Mutating a nanobody against a bacterial DUF6504 domain-containing protein

Target, the DUF6504 domain-containing protein: MRREAIDEAVAVRADFHGGTVKPVAFRRRGREHRVVRVNAHWVDRSGRHPRFYFSVTAEDGDIYQLQLHAGDLVWWLDSVTLEG

Starting nanobody, numbered sequentially along the chain: QVQLQESGGGLVQAGGSLRLSCAVSGSISSNGDMDWYRQAPGKQRELVASLLTGGYAFYADSVKGRFTITRDNAKNTVYLQMNSLKPEDTAVYYCHAMQFRTSPSSKNKNYWGQGTQVTVSS

This is the structural model for those sequences.
Amino acid sequence: MRREAIDEAVAVRADFHGGTVKPVAFRRRGREHRVVRVNAHWVDRSGRHPRFYFSVTAEDGDIYQLQLHAGDLVWWLDSVTLEG
Amino acid sequence: QVQLQESGGGLVQAGGSLRLSCAVSGSISSNGDMDWYRQAPGKQRELVASLLTGGYAFYADSVKGRFTITRDNAKNTVYLQMNSLKPEDTAVYYCHAMQFRTSPSSKNKNYWGQGTQVTVSS
């Protein structure tokens, strides 16, 4: 298992329902990654605006760390973990 | 600045157990992930366990069911409990932290410990 730090803004398709956000797909470098599982979700409310974090498994089996910044609604891809 | 210090490595017979500790000095990252990596001679460094800020843990297939990552926030310490050790677990084990950005103009930060040797004899 290996992890690559990415640290890039990405486009995300998400479902919003009842105050909940669920990422369902994201696009990076012209390639779409469909989310098949949300492994974990948490919120950091320190600072001026909350940041919403998601660990997701994509269709390719890799684990992606995403965060949404509530202040400007930009999504960031922090890292990818390659399981195989 | 965050500093990481590993301890608890050593020589152990196959089937034995060790617990590694990673002491975190400086301000503990409440919005960061803690990881254990290992590097065996002649191999690339690999992620063996990760503990996400939310408390979710995941593991490399080669260590699932044998290794457990935990955190003691009162002691600012992360542990790797290693059970049923095998000779192929022989490596230098590194603690790693990723501290997440809190604004669009900052970057995520990575911190590494110096490593602790684990040697498993047959």

Every structure and outcome here is computed, not measured, and each effect reflects how a predicted interface is rated.

1. Q: In the starting nanobody, S50 hydrogen-bonds to target R3, F58 rests on target M1 and I63, and F100 lies against target Y53, Q65 and D78. What does S50->K/F58->R/F100->L do? A: Predicted binding is weaker, so the start remains the template, the best design so far and the base for each variant. The nanobody cannot be placed reliably. New positive charges near target R3 may be responsible, but the mutations cannot be judged separately.

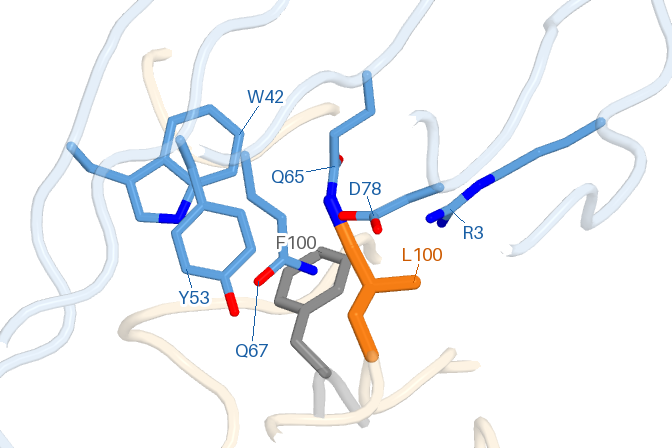
F100->L near target Y53, Q65 and D78, with the old side chain gray, the new one orange and target residues blue. In every panel, a dashed line is a polar contact in that particular model; the discussion ignores those that don't recur across predictions.

2. Q: What happens with S50->G alone, which removes the CDR2 hydroxyl that bonds to target R3? A: The modelled interface deteriorates. No dependable binding geometry emerges, and the loss of the hydrogen bond or glycine's added flexibility could be the cause.

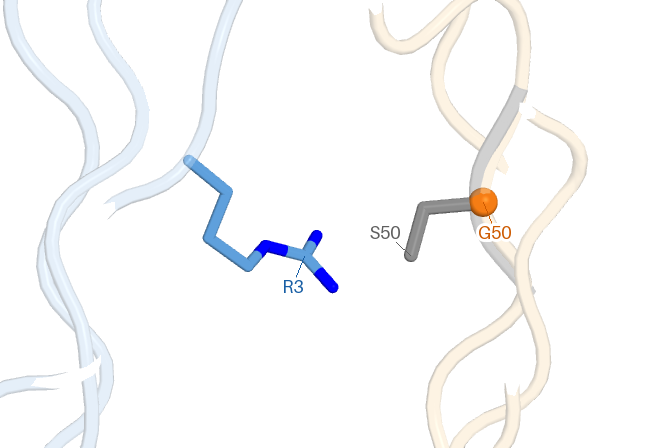
S50->G beside target R3, with the variant laid onto the template's pose.

3. Q: Nanobody D33 grazes target W42 and Q65, while P104 brushes target H69, D72 and W76. N108 in CDR3 lies against target D7, bonds to it through the backbone and hydrogen-bonds to target D78. How does D33->E/P104->A/N108->D fare? A: Predicted affinity falls. The new contacts are uncertain, though an aspartate between target D7 and D78 would plausibly be repelled. The other mutations may contribute.

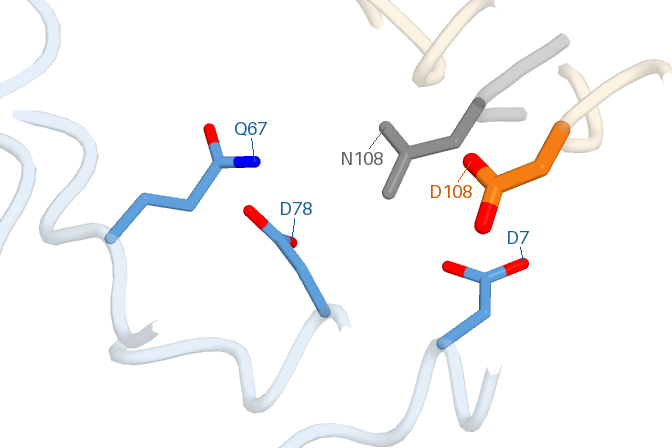
N108->D among target D7, Q67 and D78.

4. Q: D35 in CDR1 forms a salt bridge with target R3. What follows from D35->N? A: The variant has weaker predicted binding, with no trustworthy placement. Asparagine keeps roughly the shape of aspartate, which suggests that the negative charge is what suits the target's arginine.

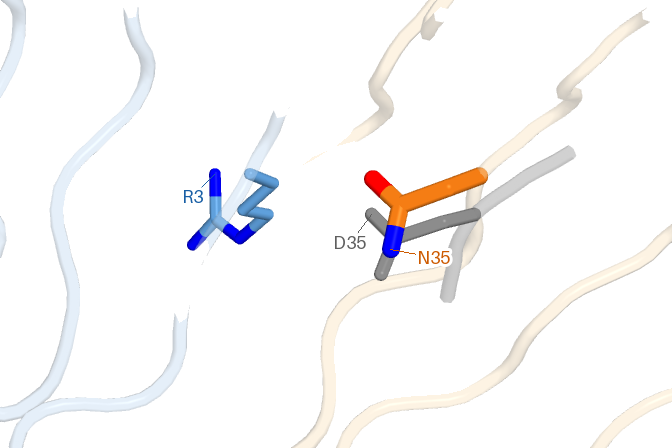
D35->N next to target R3.

5. Q: K107 in CDR3 only just reaches target D7. What is the effect of K107->R? A: The modelled interface improves, and R107 joins the template. Arginine makes equally marginal contact, so the contacts do not explain the gain.

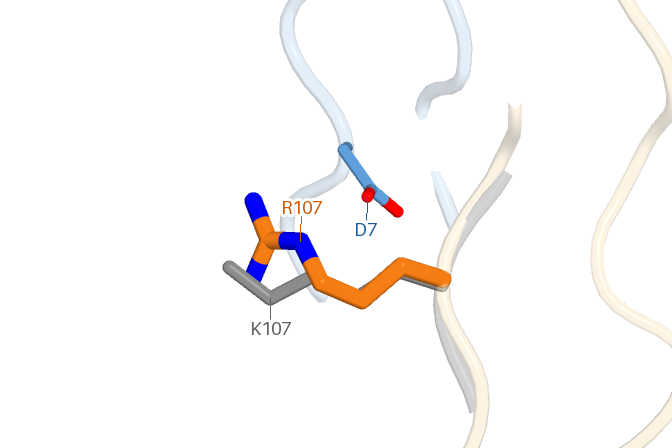
K107->R near target D7.

6. Q: In this template, F58 in CDR2 covers target M1, I63 and T81. How does F58->I compare? A: Predicted affinity falls, and the arrangement of the complex becomes uncertain. Isoleucine is also hydrophobic, so this patch probably prefers the reach and flat face of the ring.

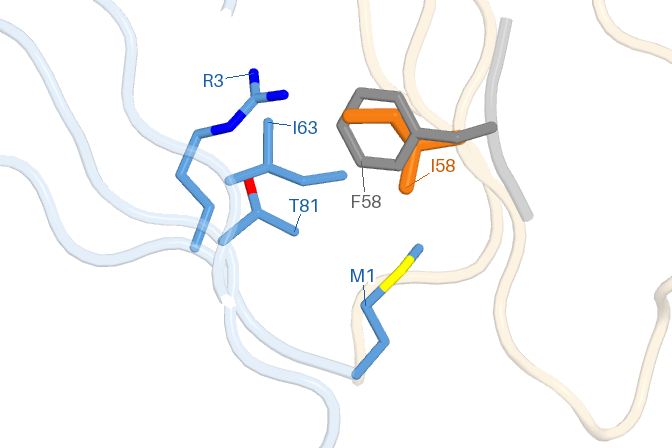
F58->I with target M1, R3, I63 and T81.

7. Q: M98 in CDR3 lightly touches target A5 and S79. What comes of M98->L? A: The modelled interface deteriorates. Leucine holds no consistent contact with the target, although nanobody N31 gains a hydrogen bond to target W42. Methionine's longer, unbranched chain may reach a surface that leucine cannot.

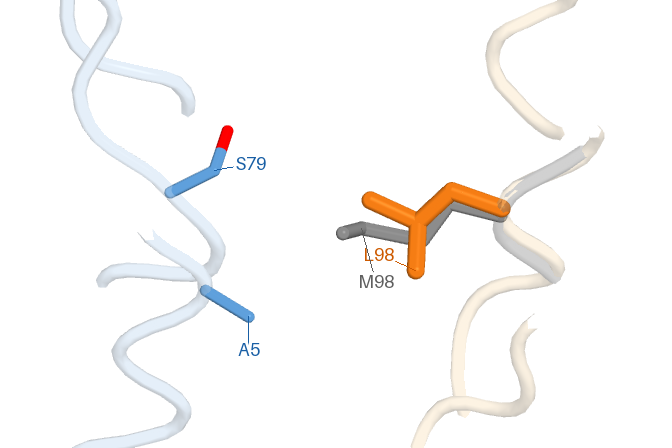
M98->L near target A5 and S79.

8. Q: Y56 in CDR2 sits against target N39 and A40. What does Y56->R do? A: Predicted binding is much weaker. With no reliable structure to inspect, a reasonable guess is that a flexible, charged chain cannot replace a ring lying over these small, neutral residues.

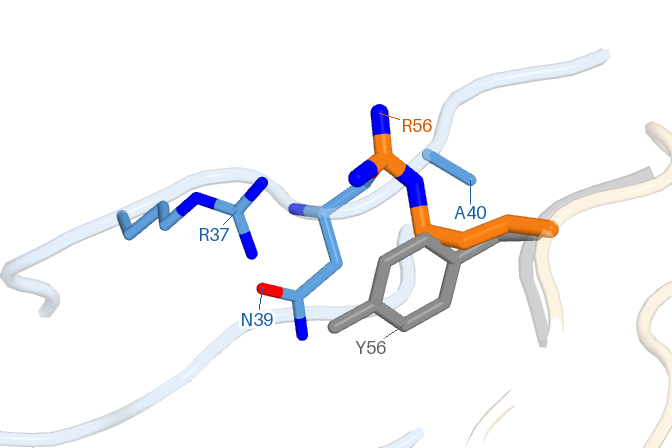
Y56->R near target R37, N39 and A40, with the variant laid onto the template's pose.

9. Q: R101 in CDR3 makes a salt bridge with target D7 and leans on target H69 and W76. What happens with R101->Y? A: Predicted affinity falls sharply, and the nanobody finds no convincing position. Tyrosine could in principle lie against the target's rings, but it cannot form the salt bridge, which points to the importance of charge.

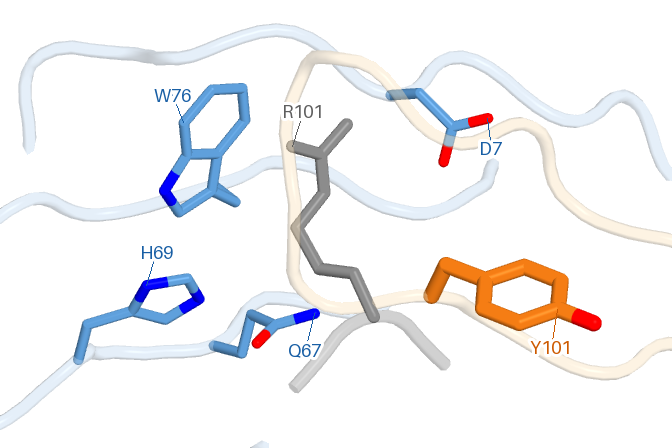
R101->Y among target D7, H69 and W76.

10. Q: What about R101->G, which removes the side chain meeting target D7, H69 and W76? A: The modelled interface deteriorates greatly, leaving the binding geometry unresolved. Glycine presumably gives up both the charge pairing and the packing, and may also loosen the loop.

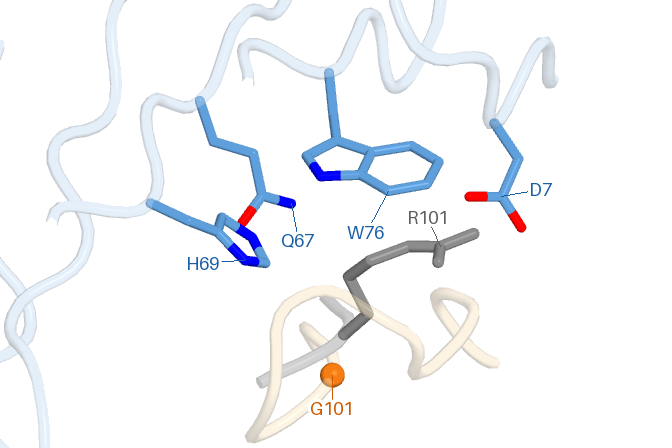
R101->G near target D7, H69 and W76, with the variant laid onto the template's pose.

11. Q: Nanobody L52 rests on target W42, R101 pairs with target D7 and lies along H69 and W76, and nanobody P104 skims target H69, D72 and W76. How does L52->I/R101->T/P104->M fare? A: Predicted binding is far weaker. No contacts can be assigned with confidence. Losing R101 is the likeliest cause, given variants 9 and 10, though the other mutations are not tested alone.

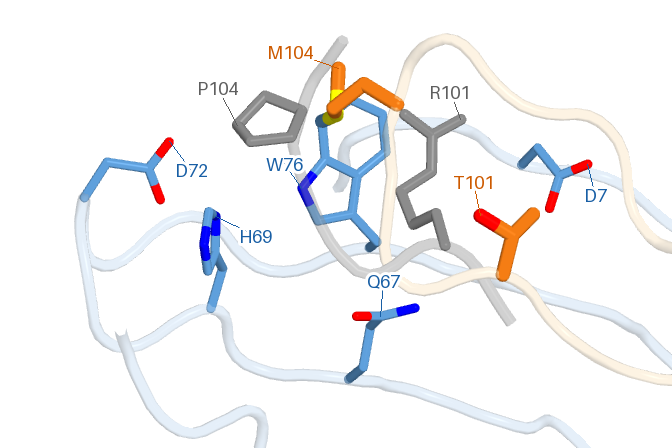
R101->T/P104->M with target D7, H69, D72 and W76.

12. Q: Nanobody N31 touches target D44 and Y53, hydrogen-bonding to the latter. D35 pairs with target R3, and F100 covers target Y53, Q65 and D78. What results from N31->I/D35->G/F100->A? A: Predicted affinity falls steeply, and the complex is poorly defined. The new side chains can supply neither the polar bonds nor the ring's bulk, so several losses probably add up.

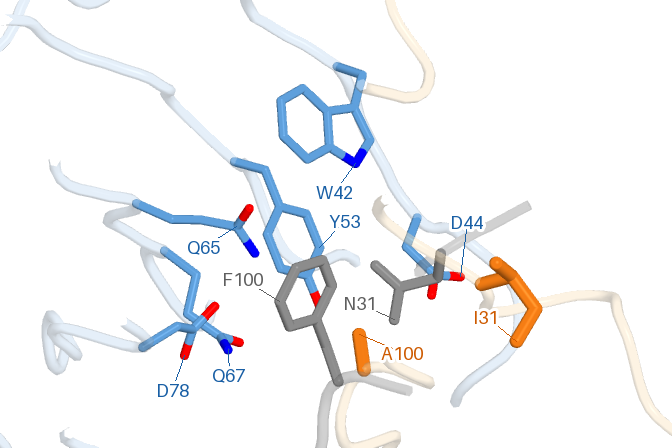
N31->I/F100->A near target D44, Y53, Q65 and D78.

13. Q: In CDR1, S30 grazes target W42 and N31 engages target D44 and Y53. In CDR3, R107 brushes target D7. What does S30->A/N31->G/R107->K do? A: Predicted binding is about the same, and the template is kept. Nanobody A30 gains a backbone hydrogen bond to target W42 and contact with target D44, while G31 and K107 make only glancing contacts. Gains and losses may cancel.

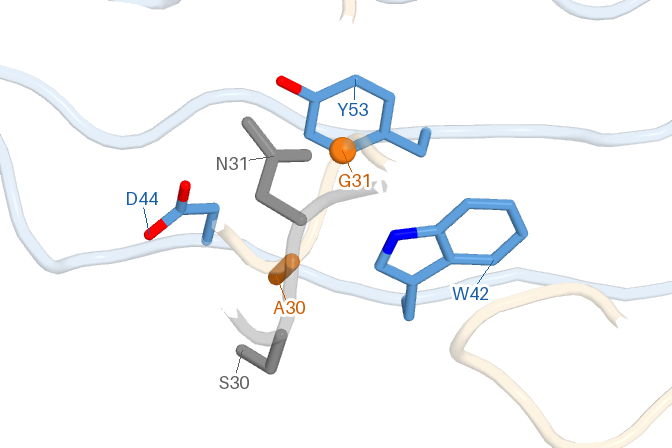
S30->A/N31->G beside target W42, D44 and Y53.

14. Q: T53 in CDR2 lies against target W42. What is the effect of T53->P? A: Predicted affinity rises, and P53 enters the template. Proline still meets target W42, as nanobody F100 now does, and nanobody D33 gains a salt bridge to target R3 and a hydrogen bond to target Q65. Replacing threonine may let the neighbouring loops settle more closely onto the target.

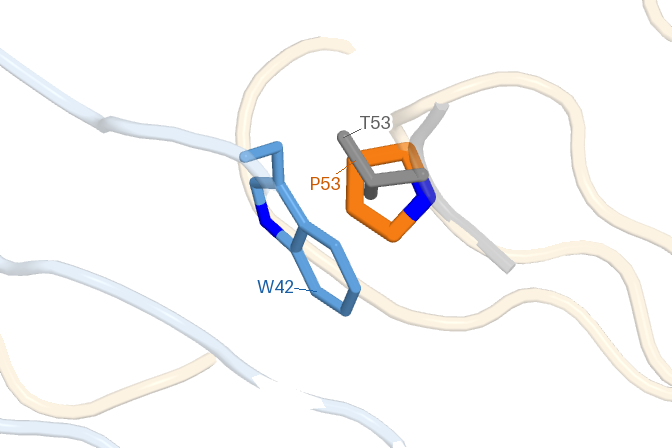
T53->P against target W42.

15. Q: N108 in CDR3 touches target D7, bonds to it through the backbone and hydrogen-bonds to target D78. What happens with N108->L? A: The modelled interface improves greatly, and L108 is carried forward. Leucine keeps the backbone bond and fits against target A5, D7 and D78, suggesting that filling this space matters more than a polar side chain, despite the acidic neighbours. Elsewhere, nanobody M98 meets target R3, and S30 gains a backbone bond to target W42 and contact with target D44. Nanobody N31 lets go of target D44 and loses its bond to target Y53.

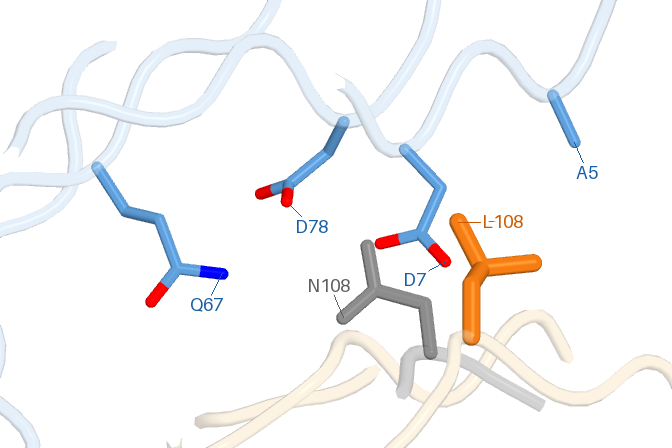
N108->L among target A5, D7 and D78.

16. Q: T102 in CDR3 rests on target R51. How does T102->E compare? A: Predicted binding is weaker. Glutamate touches target R51 without forming a salt bridge and comes close to target D44, which loses contact with nanobody S30. Repulsion from that aspartate probably outweighs any attraction to the arginine.

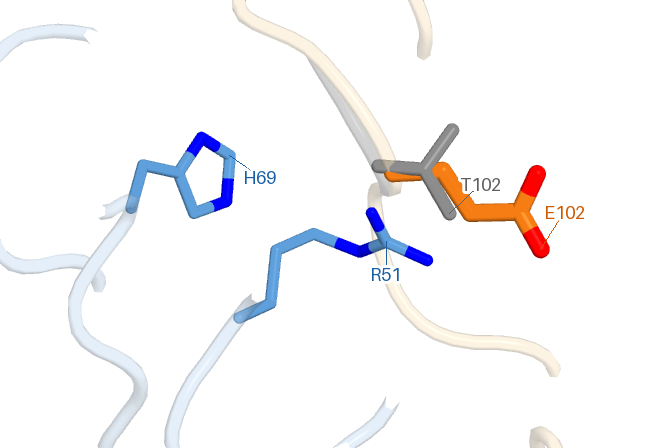
T102->E near target R51 and H69.

17. Q: Nanobody P53 sits on target W42, F100 lies against target Y53, Q65 and D78, and N110 just reaches target A5. What comes of P53->E/F100->L/N110->E? A: Predicted affinity rises, and all three mutations pass into the template. E53 contacts target W42 and D44, despite sharing the latter's charge. L100 retains target Y53 and D78, and E110 settles against target A5. Nanobody D33 gains packing with target R3 and a bond to target Q65, and framework Y37 bonds to the backbone of target R3. Nanobody S30 loses its hold on target W42 and D44, and S50 its bond to target R3. The new contacts may outweigh these losses, but no single mutation can be credited.

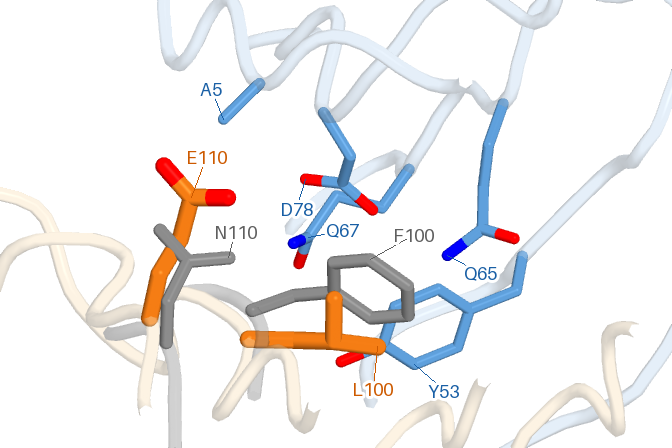
F100->L/N110->E with target A5, Y53 and D78.

18. Q: Nanobody E53 meets target W42 and D44, Y59 skims target M1, and L108 sits among target A5, D7 and D78, with a backbone bond to D7. What does E53->T/Y59->F/L108->Y do? A: The modelled interface deteriorates severely. T53 keeps only target W42, F59 still skims target M1, and Y108 loses both the backbone bond and target D78. Nanobody S50 regains its bond to target R3, but D33, M98 and E110 lose packing against target R3, S79 and A5, respectively. Tyrosine may be too bulky for the leucine's site, although its effect is not isolated.

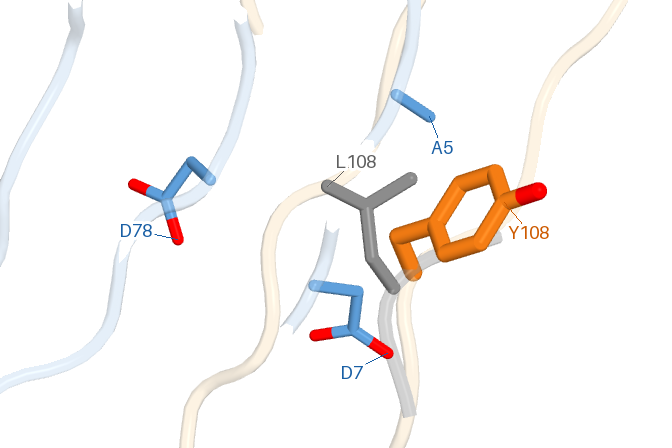
L108->Y among target A5, D7 and D78.

The best design overall is variant 17: QVQLQESGGGLVQAGGSLRLSCAVSGSISSNGDMDWYRQAPGKQRELVASLLEGGYAFYADSVKGRFTITRDNAKNTVYLQMNSLKPEDTAVYYCHAMQLRTSPSSRLKEYWGQGTQVTVSS

It carries T53->E/F100->L/K107->R/N108->L/N110->E. Its interface is modelled with confidence, and its predicted binding is much stronger than that of the start.

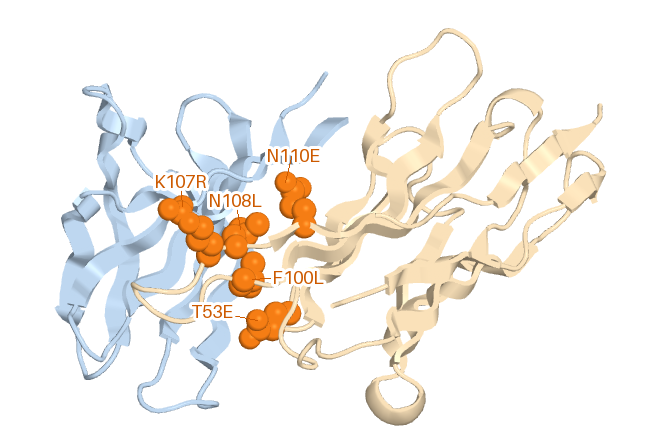
The final complex, with the target pale blue, the nanobody pale orange and side chains that differ from the start as orange spheres.

For this target, the predictions favor complementary charges at two sites: nanobody D35, joined by D33, facing target R3, and nanobody R101 pairing with target D7 while lying along target H69 and W76. They also favor aromatic rings in CDR2, with Y56 over target N39 and A40, and phenylalanine over isoleucine at 58. In the final model, nanobody L52 and E53 cover target W42, and framework L47 bonds backbone to backbone with target M1.

In CDR3, the clearest predicted gain comes from leucine at 108, a medium-sized hydrophobic residue that fits among target A5, D7 and D78 and preserves the backbone bond. Methionine is preferred to leucine at 98 and arginine to lysine at 107, while E53, L100 and E110 are supported only as a group.

The predictions argue against replacing nanobody R101, neutralizing D35, or putting glycine at 50, arginine at 56 or glutamate at 102. Aspartate and tyrosine at 108 also look unfavorable, though each appears only alongside other mutations.